Designing a nanobody against a Pseudomonas DUF3077 protein

How does a binder grip a helix that is greasy in one stretch and charged in the next? This site on a DUF3077 domain-containing protein from Pseudomonas sets methionines beside a lysine and a glutamate, with polar loops nearby. Covering the nonpolar surface is favorable, but any charged group stripped of water along the way needs compensation.

Target sequence: MSNQPPKDPNPDNVSIGSATFGEGATGSSTHRLFRVVPGHQYDYLLEQANVLMSCVYKLTREASLEPDDTLIVAAHYLSGMAKALIEDIAMAQMIAPLETQ

Starting nanobody: QVQLQESGGGLVQAGGSLRLSCAASAANLSLYVMGWYRQAPGKERAAAAAATSSGDTYAADSVKGRFTISRDNAKNTVYLQMNSLKPEDTAVYYCAAILALNIDNEYWGQGTQVTVSS

Co-folded model of the target and the binder:
């Protein structure tokens, strides 16, 4: 049973750790502060992305009613996290072998 | 509906370089992970390089350090810079775009031939 070759670099539908967020000192998109940790299930990632975007929704509404730079900064970081989770899933789907269905 | 058109393929000597381009229409590429796949004769199509809209990239081990993917959001275009080309890099190269969470939303170009002569 264990003699089959691996078919898929991501057989468990988990994060692969490719996505980053948090701008670096130069504003470069290629040298960021945070990275998605590999090994988390897609369902959990999607649940967390939904939680993060729910927070962003509340923060941006509050900031539109009473302007507060702190709320905007918080929304930016939280949306960056949510975006990174979604992008890590998309990258994993992109690089998966076609037979992974 | 996303439409992708590759260009820049051709014949090149081993050790040479090529730059492939993939122009998108009818979509904002900033929503997609973009990738370059290649299919050599008799082989399965496989990812060579990919990039998220945030600038994170992947390269297959066989091309790491030689191939660089980049994006130009202003031109809605993705590039593959291929350096130190080898005869083993000979393949049809396809541009692809995928929106996360739904593999049925993969979009593909028609492909461009790259031939590396020894």
């Amino acid at each position: 049973m264990s003699n089959q070759p691996p078919k898929d670099p991501n057989p468990d539908n988990v994060s692969i750790g490719s996505a980053t967020f948090g701008e670096g000192a130069t504003g470069s998109s290629t040298h960021r502060l945070f990275r998605v940790v590999p090994g988390h299930q897609y369902d959990y990632l999607l649940e967390q992305a939904n939680v993060l975007m729910s927070c962003v929704y509340k923060l941006t509404r509050e900031a539109s009613l009473e302007p507060d730079d702190t709320l905007i900064v918080a929304a930016h970081y939280l949306s960056g996290m949510a975006k990174a989770l979604i992008e890590d899933i998309a990258m994993a789907q992109m690089i998966a072998p076609l037979e992974t269905q | 509906q996303v439409q992708l058109q590759e260009s820049g393929g051709g014949l090149v000597q081993a050790g040479g370089s090529l730059r492939l381009s993939c122009a998108a229409s009818a979509a904002n590429l900033s929503l997609y992970v973009m990738g370059w796949y290649r299919q050599a004769p008799g082989k399965e199509r496989a990812a060579a390089a990919a990039a998220t809209s945030s600038g994170d990239t992947y390269a297959a081990d066989s091309v790491k350090g030689r191939f660089t993917i980049s994006r130009d959001n202003a031109k809605n275009t993705v590039y593959l810079q291929m350096n130190s080309l080898k005869p083993e890099d000979t393949a049809v190269y396809y541009c692809a775009a995928i929106l996360a969470l739904n593999i049925d939303n993969e979009y593909w170009g028609q492909g461009t031939q790259v031939t590396v002569s020894s």

Every structure and binding effect described here is computed, not measured. Numbering is sequential along each chain, rather than by an antibody scheme.

At the start, the binder's CDR2 loop meets target R32, K83 and E87, while its three CDRs and framework together cover target A90, M91 and M94. Each variant mutates the working design, the best nanobody so far, and is compared with it.

Binder S53, in CDR2, hydrogen-bonds to target K83 and E87. What happens when S53G removes its side chain?

Result: Predicted binding is stronger, and S53G is kept. Glycine only grazes target E87, so contacts do not explain the gain. Its backbone freedom may suit the loop.

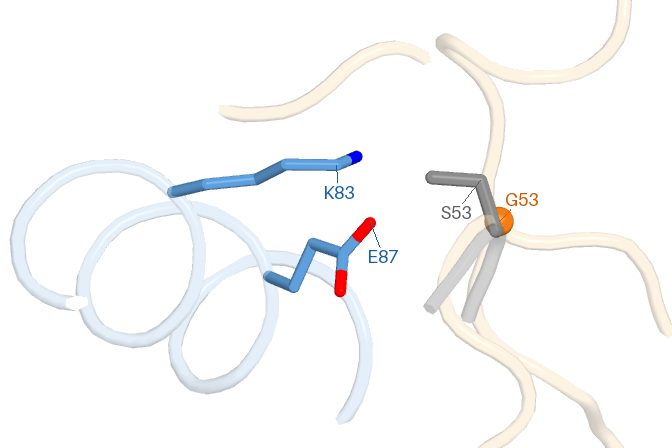
S53G beside target K83 and E87, with the old side chain gray, the new one orange and target residues blue. Each close-up shows one of several predicted models, with close polar atoms joined by dashes; some don't hold up in repeat predictions, and the text doesn't count them.

In CDR3, binder A100 rests against target I86 and A90. How does A100E fare?

Result: The variant is more likely to bind, by the model, and becomes the working design. The glutamate touches target A90 and E87. Neighboring acids should repel, so the reason is unclear.

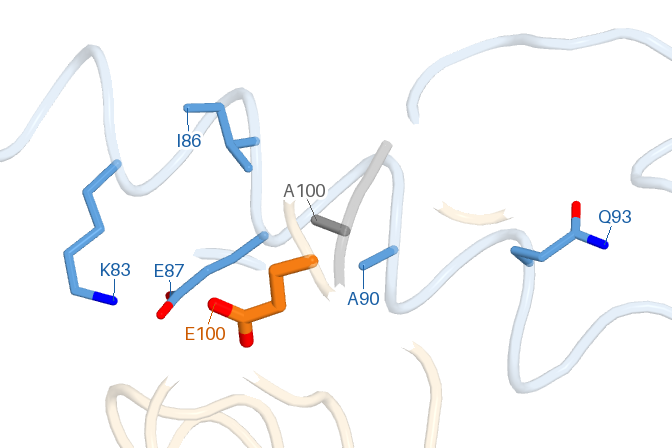
A100E among target I86, E87 and A90.

Binder V33, in CDR1, contacts target A90, M91 and M94. What does V33N do?

Result: Predicted binding is weaker, so valine stays. Asparagine reaches only target M94, and its polar amide is probably a poor match for this nonpolar patch.

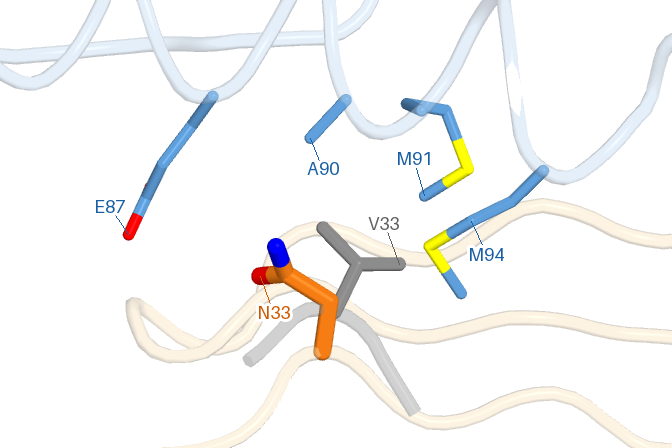
V33N facing target A90, M91 and M94.

Binder E100 lies against target A90 and the like-charged E87. What if E100Q neutralizes it?

Result: The model makes this variant less likely to bind, and glutamate remains. Glutamine touches the same residues, which suggests that the charge itself helps in a way the contacts do not reveal.

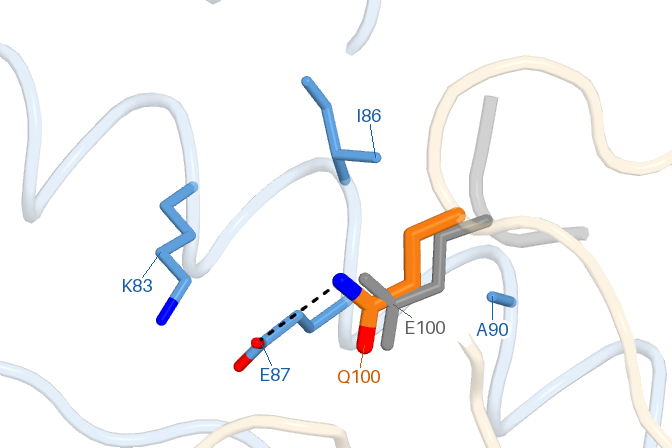
E100Q near target E87 and A90.

Binder G35, in CDR1, just brushes target M94. What follows from G35T?

Result: Predicted binding is far weaker, and the mutation is dropped. Threonine meets target M94, but binder A96 loses that methionine and binder S54 loses its hydrogen bond to target K83. The added bulk may unseat the methionine.

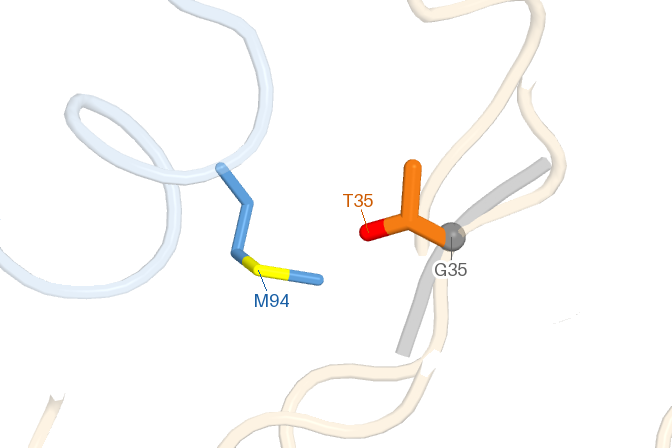
G35T next to target M94.

Binder A50, in CDR2, touches target M91, while binder E100 touches target E87 and A90. What about A50I and E100Y together?

Result: This pair is far less likely to bind, by the model, and is discarded. The binder cannot be placed reliably, leaving no contacts to interpret. Either larger side chain could be responsible.

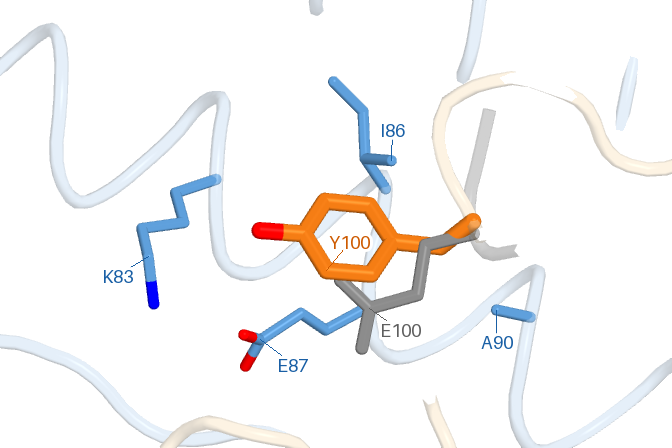
E100Y with target I86, E87 and A90.

In CDR3, binder N105 has no lasting target contact, and binder E106 touches target K7. How do N105R and E106R change things?

Result: Predicted binding strengthens, and both are carried forward. Binder R106 hydrogen-bonds to target Q101 and the backbone of target Q93, while R105 finds no steady partner. Those bonds may help, but neither mutation is tested alone.

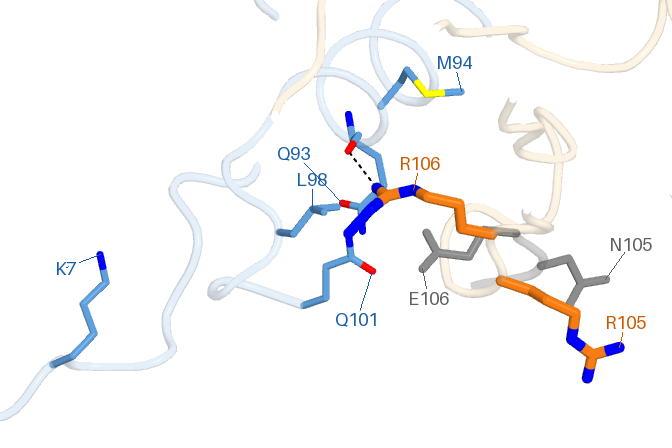
N105R and E106R with target K7, Q93 and Q101.

Binder S54 hydrogen-bonds to target R32 and E87, binder L101 touches target I86, and binder R106 bonds to target Q93 and Q101. What comes of S54E, L101H and R106Y?

Result: Binding is predicted to be weaker, and none is kept. Binder E54 brings a like charge to target E87, and H101 lets go of target I86. Binder Y106 keeps the bond to target Q93 and adds nonpolar contacts, but loses target Q101. Any of the three could contribute.

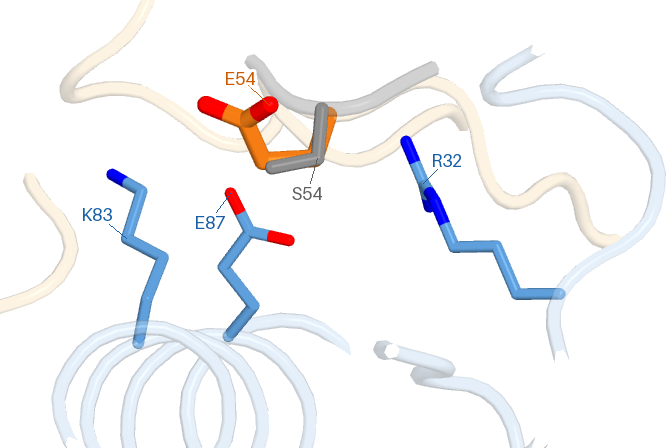
S54E among target R32, K83 and E87.

Binder I103, in CDR3, nestles against target Y42, I89, A90 and Q93. What is the effect of I103K?

Result: By the model, binding becomes less likely, so isoleucine stays. Lysine leaves that patch for target Q101, and binder E100 loses its contacts too. This largely nonpolar surface probably favors an uncharged partner.

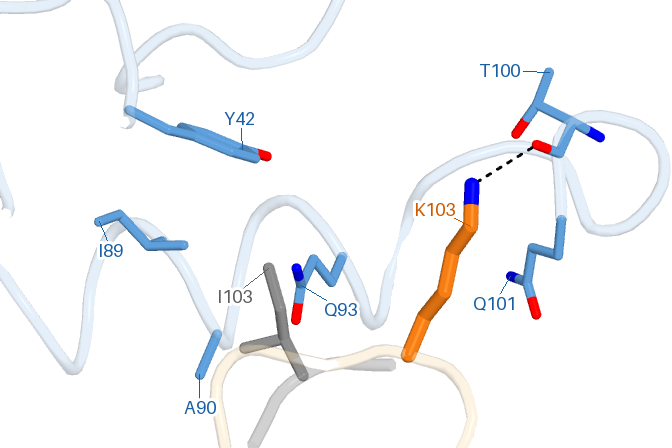
I103K with target Y42, I89, A90, Q93 and Q101.

Binder L101 touches target I86, while its CDR3 neighbors L99 and N102 have no steady partners. What do L99H, L101F and N102D bring?

Result: Predicted binding is stronger, and all three join the working design. Phenylalanine still meets target I86, the other two remain unengaged, and binder I103 loses target I89. The contacts offer no clear explanation, and the credit cannot be divided.

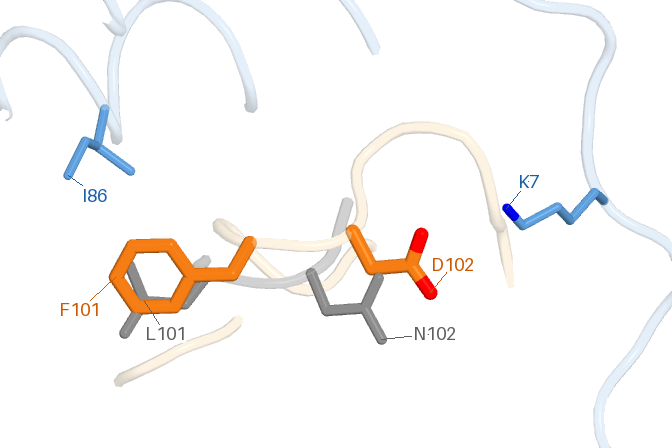
L101F and N102D with target K7 and I86.

Binder A50 still sits against target M91. What does A50I do by itself?

Result: It weakens predicted binding and is set aside. Isoleucine touches target M91 and M94, but binder A96 loses the latter, as it does with G35T. Crowding around the methionine is a plausible cause.

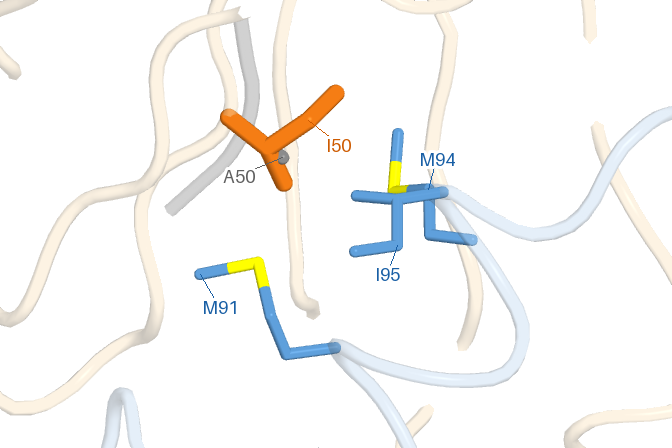
A50I beside target M91, M94 and I95.

Binder S54 bonds to target R32 and E87, binder I103 contacts target Y42, A90 and Q93, and binder D104 has no regular partner. How do S54V, I103L and D104K fare?

Result: The variant is less likely to bind, by the model, and is not adopted. Valine keeps the backbone hydrogen bonds but lacks serine's hydroxyl for target E87. Leucine loses target Q93, and lysine makes no steady contact. Either loss might matter, despite new bonds from binder T52 and G53 to target E87.

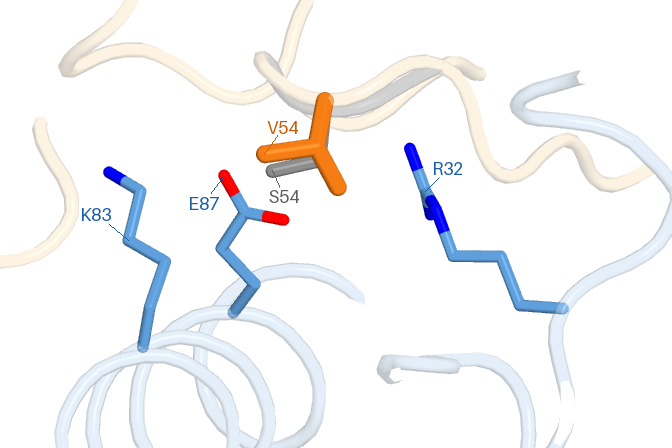
S54V among target R32, K83 and E87.

Binder S30, in CDR1, has no consistent contact with the target. What happens with S30E?

Result: Predicted binding is about the same, and serine is retained. Glutamate only skims target K83, apparently too loosely to form a useful salt bridge.

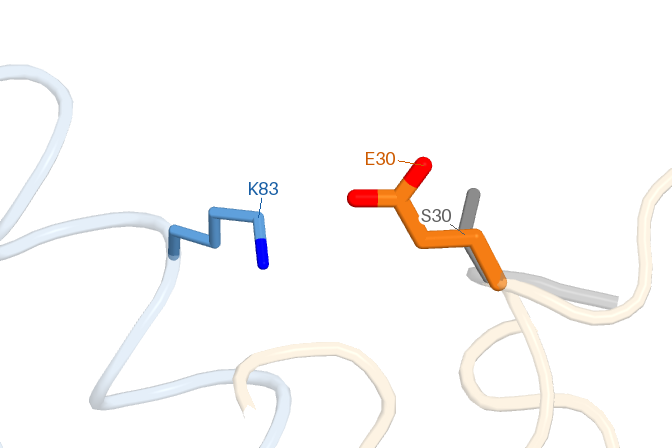
S30E near target K83.

In CDR2, binder D56 lies along target S18, A19 and T20, hydrogen-bonding to T20 and forming a salt bridge with target R32. Binder Y58 covers target M91 and I95, and binder R106 bonds to target Q93. What about D56E, Y58W and R106S?

Result: Predicted binding is much weaker, and all three are dropped. The binder shifts, and its S54 loses its backbone bonds. Glutamate keeps the salt bridge but loses much of the fit along the target loop, tryptophan keeps tyrosine's partners, and the new serine loses target Q93. A disturbed polar network seems likely, with no single mutation isolated as the cause.

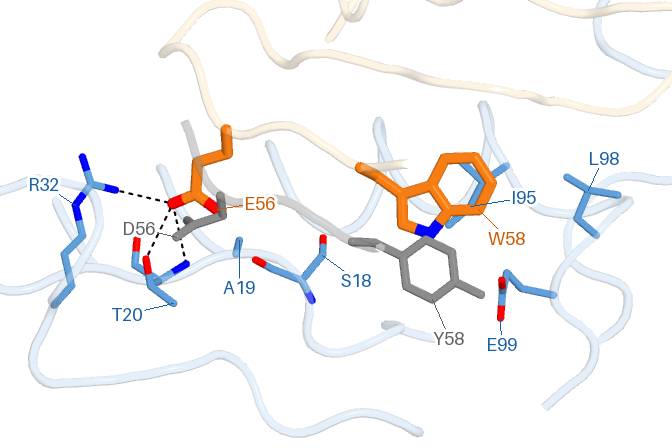
D56E and Y58W with target S18, A19, T20, R32 and I95.

Binder A51, in CDR2, makes only glancing contact with target M91. What does A51Y change?

Result: The model finds binding less likely, so alanine stays. Tyrosine engages target M91 no more closely, and the contacts leave the loss unexplained.

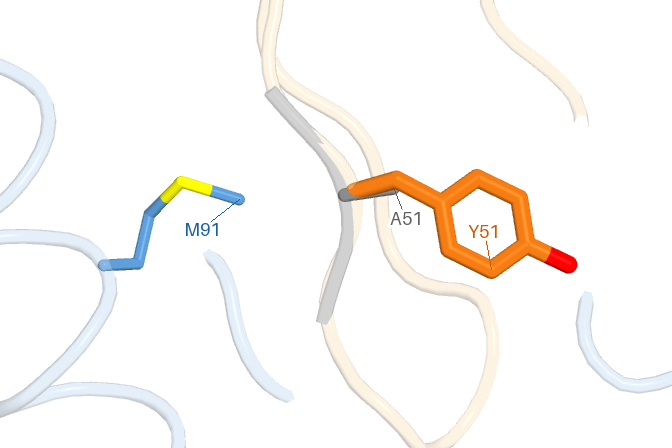
A51Y near target M91.

Binder A97, in CDR3, scarcely reaches target M94. How does A97P turn out?

Result: Predicted binding weakens, and proline is rejected. Its own contact remains marginal, while binder A96 loses target M94. Proline may distort the strand that holds its neighbor in place.

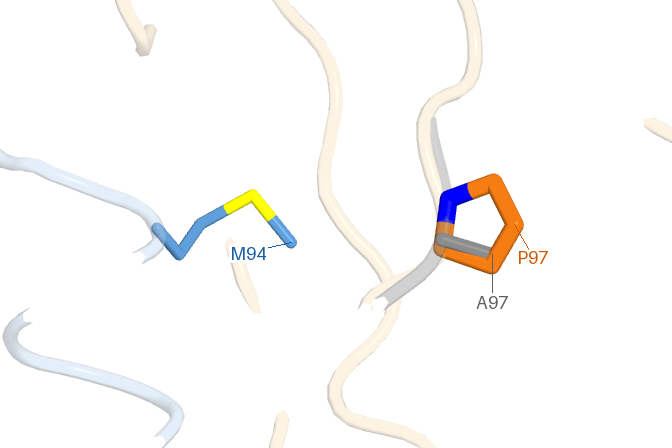
A97P near target M94.

Binder A96 touches target M94, and binder R106 bonds to the backbone of target Q93. What follows from A96F and R106Y?

Result: The variant is far less likely to bind, by the model, and neither mutation is kept. Phenylalanine still meets target M94, but tyrosine has no stable contact. Crowding, the lost bond or both could be at work.

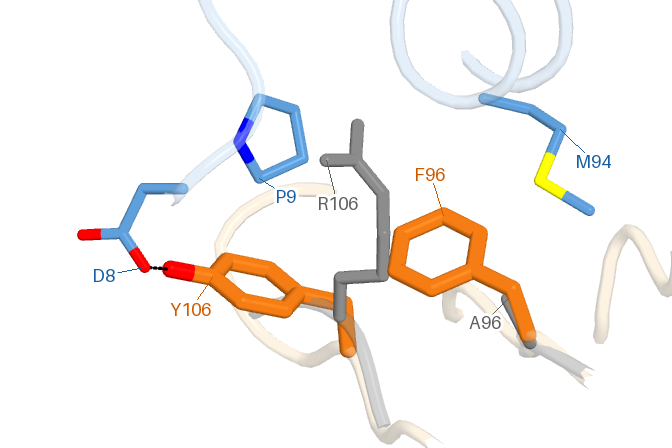
A96F and R106Y with target D8, P9 and M94, the old binder laid onto the new pose.

Binder V33 still spans target A90, M91 and M94. What about V33P?

Result: Predicted binding is far weaker, and valine again stays. Proline touches only target A90, and binder A96 loses target M94. Taken with V33N, this suggests that the position needs to reach both methionines, and that being nonpolar is not enough.

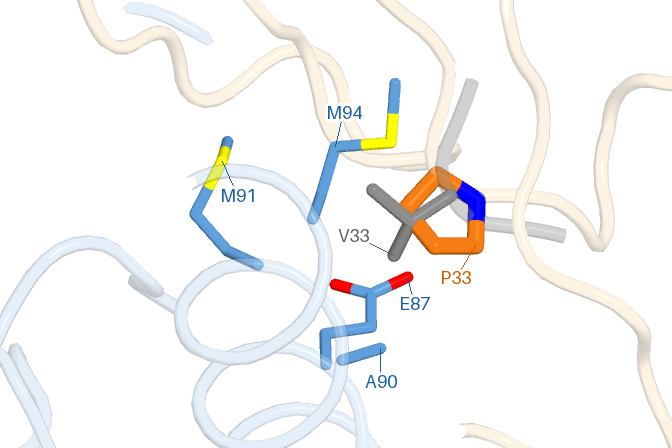
V33P facing target A90, M91 and M94.

Binder G53 grazes target E87, and binder E100 sits near that acid while touching target A90. What do G53K and E100V do?

Result: Binding is less likely, by the model, and the working design stands. Lysine forms no salt bridge with target E87, valine contacts target I86 and A90, and binder S54 loses its backbone bond to target E87. Both mutations replace residues favored earlier, so either may be costly.

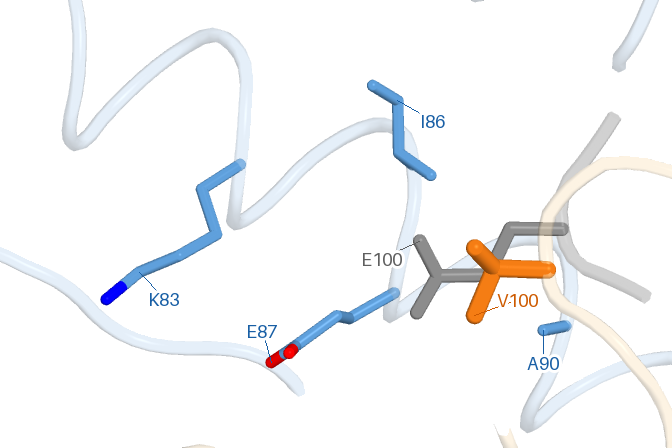
E100V among target I86, E87 and A90.

The best design overall carries S53G, L99H, A100E, L101F, N102D, N105R and E106R. Its predicted binding is far stronger than the starting nanobody's, and its interface is modelled with confidence.

Final sequence: QVQLQESGGGLVQAGGSLRLSCAASAANLSLYVMGWYRQAPGKERAAAAAATGSGDTYAADSVKGRFTISRDNAKNTVYLQMNSLKPEDTAVYYCAAIHEFDIDRRYWGQGTQVTVSS

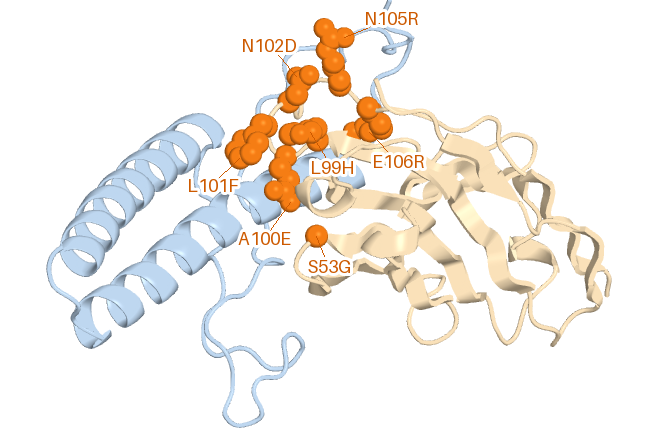
The final complex, with the target pale blue, the binder pale orange and side chains that differ from the start as orange spheres.

What, then, does this target want? The predictions favor a close nonpolar fit around target M91 and M94, with valine at binder position 33 and small residues at 35, 50 and 96. Binder Y37, Y58 and I98 complete that surface. At the polar end, they favor glycine at binder 53 and retaining S54 and D56, which between them engage target T20, R32 and E87.

In CDR3, the predictions favor glutamate at binder 100 despite the nearby acid, and isoleucine at 103. A nonpolar side chain at 101 and a hydrogen-bonding arginine at 106 also appear useful, though only combined mutations support them. The changes to avoid are added bulk at binder 35, 50 or 51, proline at 33 or 97, asparagine at 33 and lysine at 103. Every variant that parts binder A96 from target M94 has weaker predicted binding.